Q: A tryptophan lies on a helix at this site on the target, a NinB family recombinase. What surrounds it, and what faces it?

The target: MSMNKDGIRLHKSNFYAIGQQIQPMLESGDCYRLIIKPWKDKRSLSQNSLLWMWNSDVASAVNHHSESKLTEEDLHEFLKDMFCPAKPVTVLGETKMVKSTKLLDTEEMTFYLRRIEVWCAERGIKLRIPANSEYHSKGHDHV

The starting antibody Fv: VH: EVQLQQSGPVLVKPGASVKISCKASGYTFTKHAIHWVRQSNGKSLEWIGRIHPEDGAISYKHNFKDKASLTVDKSSSTAYMELHSLTSEDSAVYYCARGQFEYWGQGTTLTVSS VL: QAVVTQESALTTSPGETVTLTCRSSTGAINRVRPANWVQEKPDHLFTGLIAGNTNRVPGVPARFSGSLIGDKAALTITGAQTEDEAIYFCALNQIIIIVFGGGTKLTVL

The two are predicted to dock like this:
């Protein structure tokens, strides 16, 4: 695995391989600074578009059945509260747990969207999945 | 004035099916959903399901999806609930209610007796 | 599944203010998961009082009001009357699915 200018994703599955790459560097007798930071992937734009499409789909279904006037923003807040993992955010020396989809990486966003899909299937709420989406439904969930 | 008028009491034997009607008046029938609710033992309420007359969209409580079948007739402004494979445990008073439970029918007593 | 909890019984006197509460086991009662309040009087007479947490049904006396207190829905009767003796049900909208509370028997002495 080559050394990358933006760093190498470190995971327990590749730890040994990374060690094998580092060892020749140390044989010269030189000292190095090793910096390890939490990994954060760039979130896909298609995931964010699908998220807001689904917020709209859920709002439309609820408004139809319950005679309500909920917005996609209302459903965004509701679904975040229910399914978005809380993450630590430190402000002015205090750490708070925050639920924000902006803090999710690609894998976390996929998992979040999957939880929404399953929850909607249980309620008979139809969600759009455009052909150009990166999202892949399981296809066998009962409603 | 909004009114929901239900069909009269029914006495049937176990295994039978029954169809209960709920005739709506005093509002535009297609603008509001109709819920079905039952009350057993004179106290607890169980939501059975809801149908929207505009498009026939239906939601059932999980345990009623094989017990109840909801339909509407737009031309007569009437909602129907058919109950299948009746047992004595289905003996209750059954109600229809509009959209947000603001208006209720008078109830239909169902007695299932061997 | 959600459990909707109400007081089993409350007693008040004519002219007093009484508040009934409704709580969901699965999360806050709010705009998205609203409560509706329904009154049952003798002979199975059901009447809607409050829709969508706060909206009084037309024809319902002004002494009935609905509100949210923290995560709970509340029905307040300001200046209770003897005819308000009834069972009060909370119907919680759990996103498409409806769950009823067990009902609160209000006695007015």
């Amino acid at each position: 695995m080559s050394m990358n200018k933006d760093g190498i994703r470190l995971h327990k599955s590749n730890f040994y391989a990374i060690g094998q790459q580092i060892q020749p560097m140390l044989e010269s007798g030189d000292c190095y600074r090793l910096i390890i930071k939490p990994w954060k992937d760039k979130r896909s734009l298609s995931q964010n578009s699908l998220l807001w499409m689904w917020n709209s789909d859920v709002a439309s279904a609820v408004n139809h059945h319950s005679e309500s006037k909920l917005t996609e923003e209302d459903l965004h807040e509701f679904l975040k509260d229910m399914f978005c993992p809380a993450k630590p955010v430190t402000v002015l020396g205090e750490t708070k747990m925050v639920k924000s989809t902006k803090l999710l990486d690609t894998e976390e966003m996929t998992f979040y969207l999957r939880r929404i899909e399953v929850w909607c299937a249980e309620r008979g709420i139809k969600l759009r999945i455009p052909a150009n989406s990166e999202y892949h439904s399981k296809g066998h969930d009962h409603v | 004035e909004v009114q929901l008028q239900q069909s009269g009491p029914v006495l049937v034997k176990p295994g039978a099916s029954v169809k209960i009607s709920c005739k709506a008046s005093g509002y535009t029938f297609t603008k509001h959903a109709i819920h079905w609710v039952r009350q057993s033992n004179g106290k607890s309420l169980e939501w059975i399901g809801r149908i929207h007359p505009e498009d026939g969209a239906i939601s059932y409580k999980h345990n009623f999806k094989d017990k109840a079948s909801l339909t509407v007739d737009k031309s007569s402004s009437t909602a129907y609930m058919e109950l299948h494979s009746l047992t004595s445990e289905d003996s209750a008073v059954y109600y229809c209610a509009r959209g947000q439970f603001e208006y209720w029918g008078q109830g239909t007593t169902l007695t299932v007796s061997s | 599944q959600a459990v909707v909890t109400q007081e089993s019984a409350l007693t008040t006197s004519p002219g007093e203010t009484v508040t009934l509460t409704c709580r969901s086991s699965t999360g806050a009662i709010n705009r998205v998961r609203p409560a509706n309040w329904v009154q049952e009087k003798p002979d199975h007479l059901f009447t809607g009082l409050i829709a969508g947490n706060t909206n009084r049904v037309p024809g319902v006396p002004a002494r009935f009001s609905g509100s949210l207190i923290g995560d709970k829905a509340a029905l307040t009767i300001t200046g209770a009357q003897t005819e308000d003796e009834a069972i009060y049900f909370c119907a919680l909208n759990q996103i498409i699915i409806i769950v009823f509370g067990g009902g609160t028997k209000l006695t007015v002495l």

A: Target Trp119 belongs to a hydrophobic patch with Val62, Leu70, Leu75, Phe78 and Ile125, facing the light-chain loops. The heavy-chain loops meet target His64, His65 and Glu67. Numbering is sequential along each chain. The structures are models, and every effect on binding comes from calculation rather than experiment.

Q: What do light-chain R31K, V32I and I96R do together?

A: Computed binding goes down. Lys31 keeps the salt bridge to target Asp74 but leaves Leu70, while Ile32 stays on the hydrophobic patch. Arg96 abandons target Val62, His65 and Ile125 for Arg123, so lost nonpolar packing may be the cost.

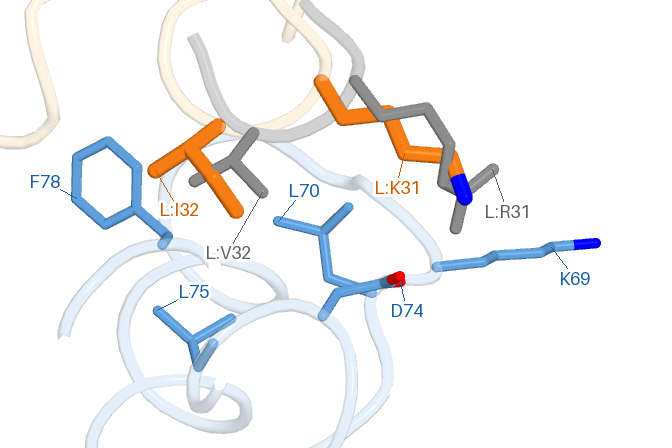
Light-chain V32I and R31K near target Leu70, Asp74 and Phe78, with old side chains gray, new ones orange and target residues blue. Dashes in these pictures mark polar contacts in a single prediction; the discussion ignores those that don't recur across predictions.

Q: And light-chain R31I, R33I, I95T and I96V?

A: This mutant is expected to be a weaker binder. The salt bridge to target Asp74 disappears, position 33 leaves Phe78, and the smaller residues at 95 and 96 give up their original packing. The pose shifts, obscuring individual effects.

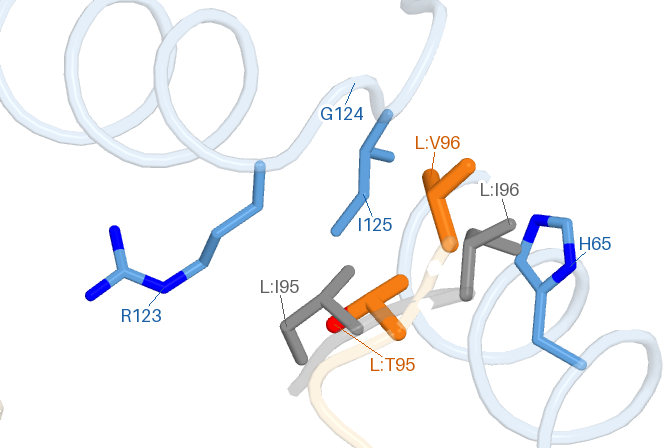
Light-chain I95T and I96V near target His65, Gly124 and Ile125, with the old binder overlaid on the new pose.

Q: What about heavy-chain D55R alone?

A: It is predicted to diminish binding. Asp55 hydrogen-bonds to target His64 and rests against it, whereas arginine finds no lasting partner. A short hydrogen-bond acceptor seems to suit that imidazole better.

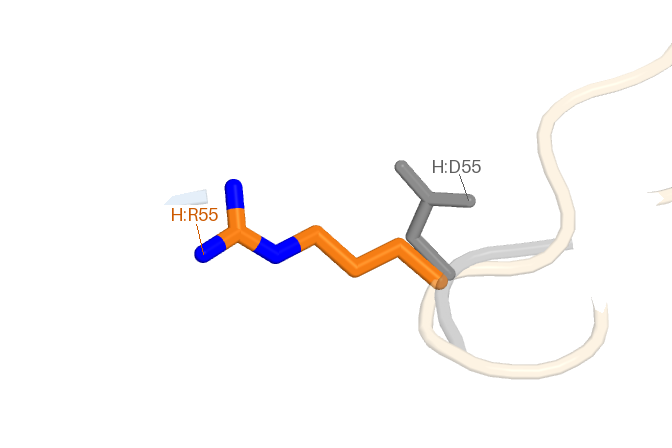
Heavy-chain D55R, with the old binder overlaid on the new pose and no target residue near enough to draw.

Q: Next door, heavy-chain E54R?

A: Predicted binding is essentially unchanged. Glu54 only grazes target His64, while arginine hydrogen-bonds to it and lies against it. These added contacts bring no evident gain, and the parent sequence stays.

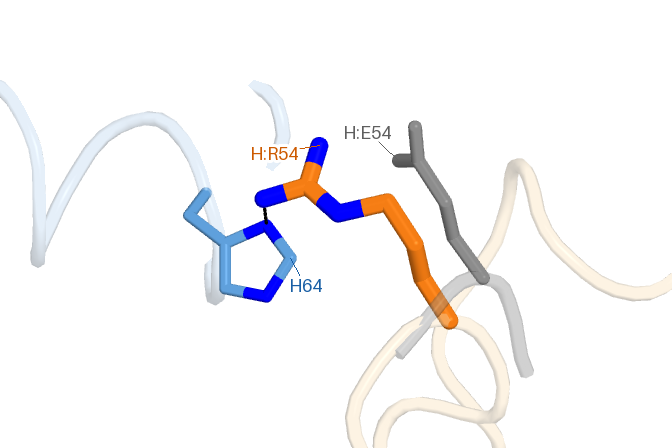
Heavy-chain E54R beside target His64.

Q: How does heavy-chain Q100R fare with light-chain R33K and I96M?

A: Computed binding goes up, and this becomes the parent sequence. Arg100 presses against target Ser66 and Glu67, which glutamine only brushed, plausibly helped by the glutamate's opposite charge. Lys33 retains target Phe78, and Met96 retains Val62, His65 and Ile125. The credit cannot be divided among them.

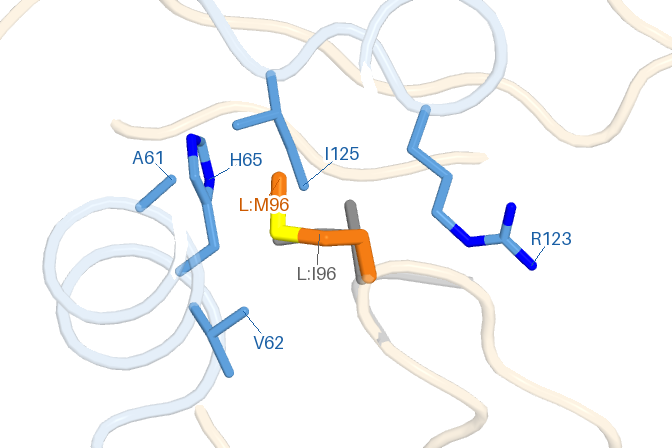
Light-chain I96M among target Val62, His65 and Ile125.

Q: Suppose heavy-chain R50Q and D55Y join light-chain R31W and M96Y?

A: Predicted binding is far weaker. The replaced residues held target His65, His64, Asp74 and part of the hydrophobic patch. No reliable pose emerges, so crowding by the new aromatic rings is only a guess.

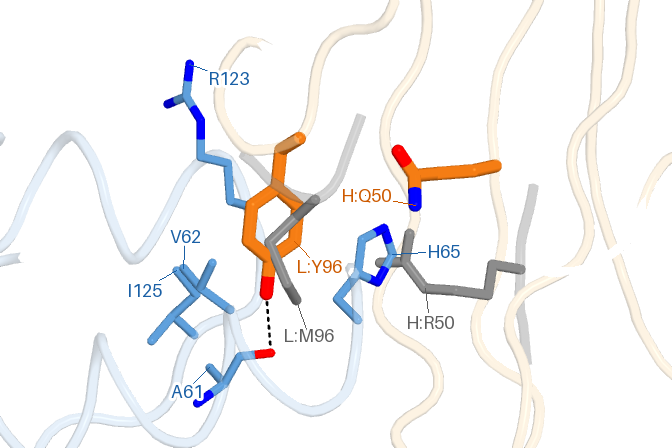
Light-chain M96Y and heavy-chain R50Q near target Val62, His65 and Ile125.

Q: What does light-chain I97T do?

A: It is predicted to boost binding and enters the parent sequence. Isoleucine skims target Arg123, and threonine merely skims His65. Elsewhere, a backbone hydrogen bond forms between heavy-chain Ala33 and target Glu67, while one between light-chain Ile95 and target Arg123 goes. These contacts do not clearly explain the gain.

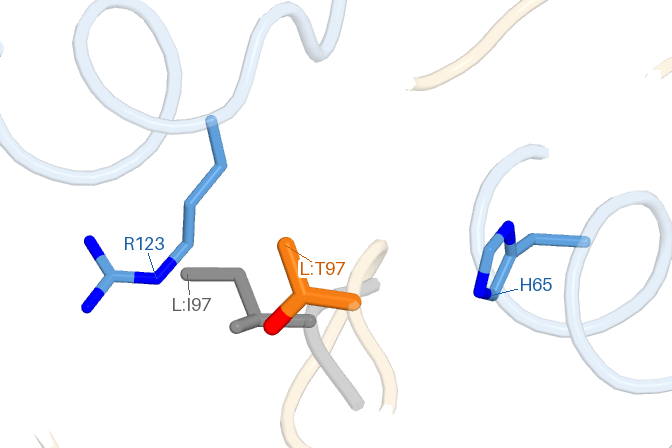
Light-chain I97T near target His65 and Arg123.

Q: And heavy-chain H32R with light-chain R31S and I98S?

A: Computed binding goes down. Arg32 turns a hydrogen bond with target Glu67 into a salt bridge, and position 98 stays peripheral. Ser31, however, loses arginine's salt bridge to target Asp74, packing on Leu70 and hydrogen bond to the Lys69 backbone, which probably outweighs the new ion pair.

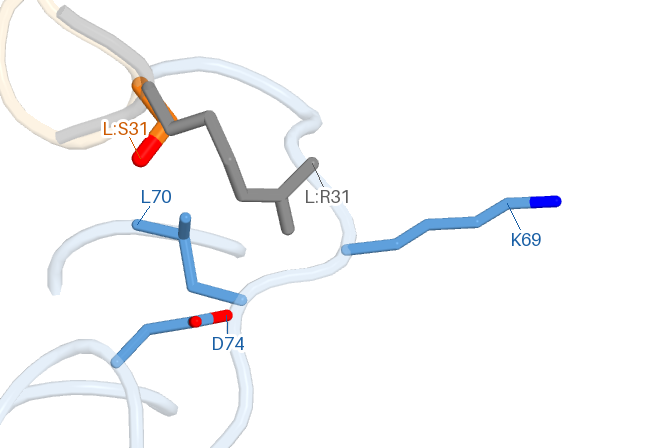
Light-chain R31S near target Lys69, Leu70 and Asp74.

Q: What happens with heavy-chain R100H?

A: The mutant is expected to be a weaker binder. Histidine still lies against target Glu67 and adds hydrogen bonds to the backbone of Ser66 and Glu67. Being mostly neutral, though, it may complement the glutamate less well, especially with the acidic heavy-chain Glu102 nearby.

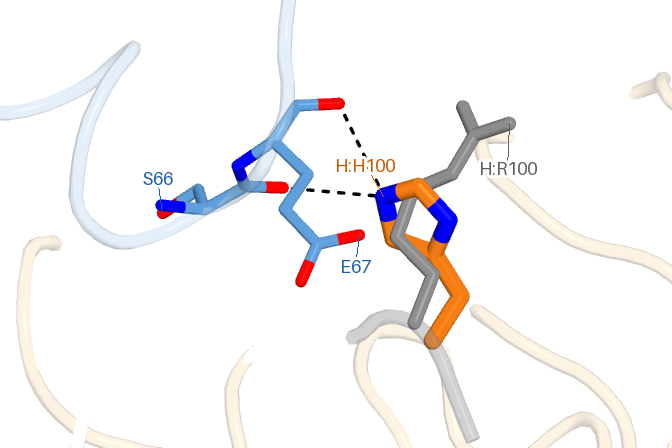
Heavy-chain R100H beside target Ser66 and Glu67.

Q: How about heavy-chain A33F and G99S with light-chain I95R?

A: Computed binding goes down sharply, and the complex cannot be placed with confidence. Ala33 and Gly99 are small residues beside target Glu67, and Ile95 rests on target Phe78, Trp119 and Arg123. Added bulk or a charge in the hydrophobic patch could be responsible.

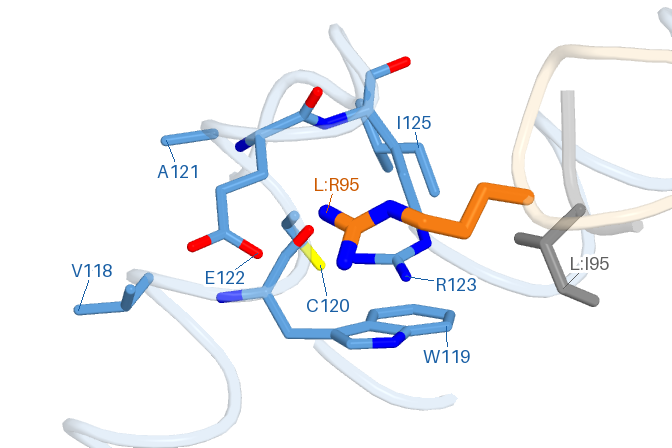
Light-chain I95R near target Trp119, Arg123 and Ile125, with the mutant overlaid on the earlier pose.

Q: And heavy-chain R50L and S59G with light-chain I95M?

A: Predicted binding is weaker. Met95 leaves target Arg123 but spreads across Val62, Leu70, Leu75, Phe78 and Trp119, and position 59 remains marginal. Leu50 touches target His65 without arginine's hydrogen bond, and heavy-chain Ala33 loses its bond to target Glu67. The polar losses may outweigh the wider packing.

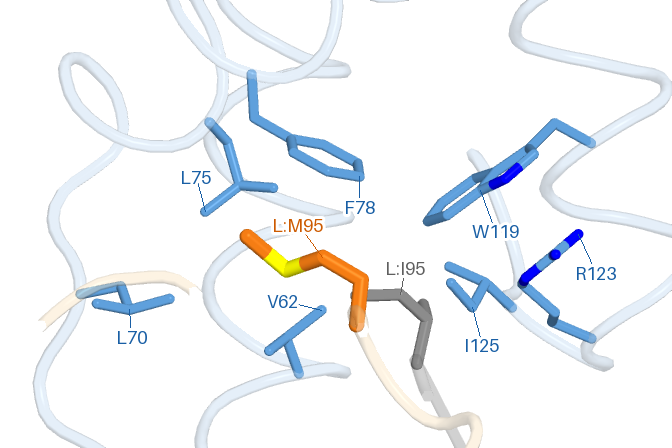
Light-chain I95M among target Val62, Leu70, Leu75, Phe78 and Trp119.

Q: What of heavy-chain A33G and A57S with light-chain R31K and N93H?

A: This mutant is expected to be a stronger binder and becomes the parent sequence. Gly33 preserves the backbone bond to target Glu67, Ser57 adds a hydrogen bond to His64, and His93 settles against Ser66. Lys31 drops the target Lys69 bond but keeps Leu70 and the Asp74 salt bridge. Heavy-chain Arg50 moves its hydrogen bond to the target His64 backbone, while heavy-chain Ser59 and the light-chain Met96 backbone bond to target His65. This richer network may explain the gain.

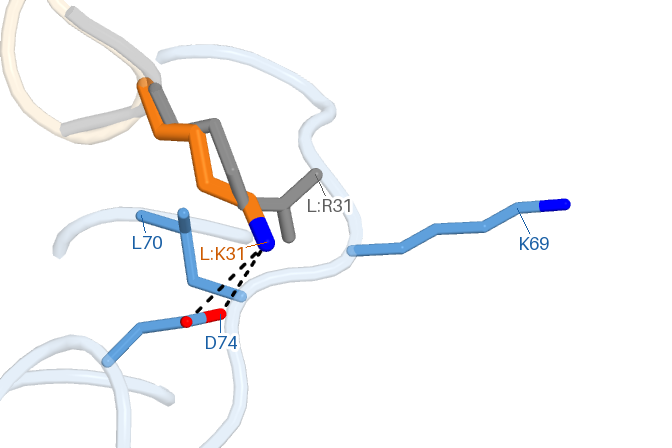
Light-chain R31K near target Lys69, Leu70 and Asp74.

Q: What follows from heavy-chain H35N with light-chain K31H and T97P?

A: They are predicted to diminish binding greatly. His31 retains target Leu70 but loses the Asp74 salt bridge, and Asn35 and Pro97 forfeit faint contacts with target His65. Heavy-chain Arg50 gains a salt bridge to target Glu67, apparently too little compensation. Proline might also strain its loop.

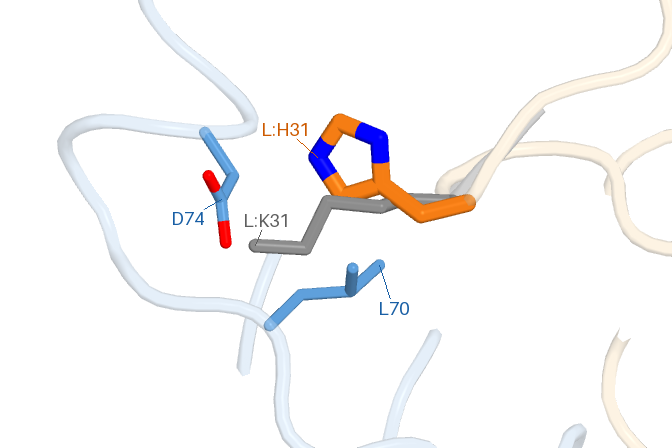
Light-chain K31H beside target Leu70 and Asp74.

Q: And heavy-chain G33L and R100D with light-chain K31Y and V32L?

A: Predicted binding is much weaker. Leu33 adds packing on target His65, Ser66 and Glu67, and Leu32 reaches Leu75. But Asp100 sets a negative charge beside target Glu67, and Tyr31 touches Asp74 without a salt bridge. Poorer charge matching is a likely cause.

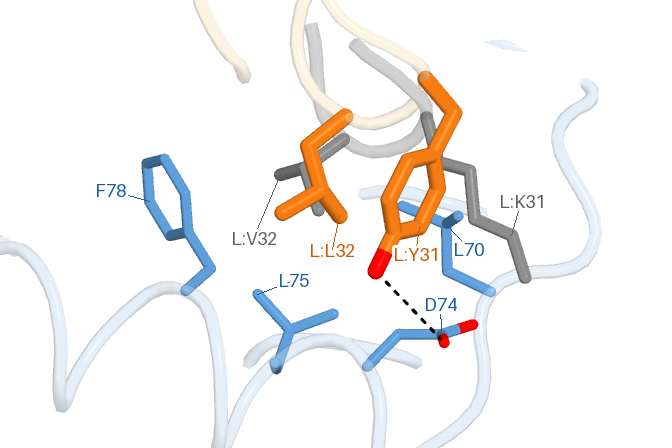
Light-chain V32L and K31Y near target Leu70, Asp74, Leu75 and Phe78.

Q: Which design comes out best overall?

A: The one carrying heavy-chain A33G, A57S and Q100R with light-chain R31K, R33K, N93H, I96M and I97T. Its modelled interface is confident, and it is expected to be a far stronger binder than the start.

Its sequence: VH: EVQLQQSGPVLVKPGASVKISCKASGYTFTKHGIHWVRQSNGKSLEWIGRIHPEDGSISYKHNFKDKASLTVDKSSSTAYMELHSLTSEDSAVYYCARGRFEYWGQGTTLTVSS VL: QAVVTQESALTTSPGETVTLTCRSSTGAINKVKPANWVQEKPDHLFTGLIAGNTNRVPGVPARFSGSLIGDKAALTITGAQTEDEAIYFCALHQIMTIVFGGGTKLTVL

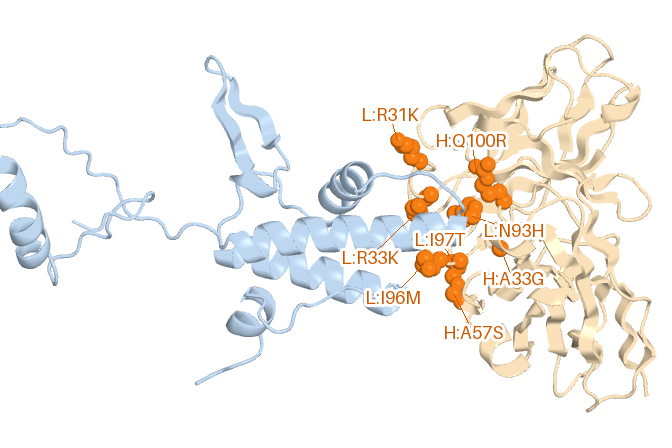
The final complex, with the target pale blue, the binder pale orange and side chains that differ from the start as orange spheres.

Q: So what does this target want?

A: The predictions favor positive charge facing its acids: lysine or arginine at light-chain 31 for target Asp74, and arginine at heavy-chain 100 for target Glu67, which heavy-chain His32 and the backbone of a small residue 33 also hold. Target His64 and His65 suit hydrogen-bonding partners, namely heavy-chain Arg50, Asp55, Ser57 and Ser59. The hydrophobic patch suits nonpolar light-chain Val32, Ile95 and Met96, with threonine preferred to isoleucine at peripheral 97.

They disfavor arginine at heavy-chain 55 and histidine at heavy-chain 100. Less certainly, since these come in combinations, they argue against losing the target Asp74 salt bridge, adding acid or bulk beside target Glu67, and putting charge at light-chain 95 or 96.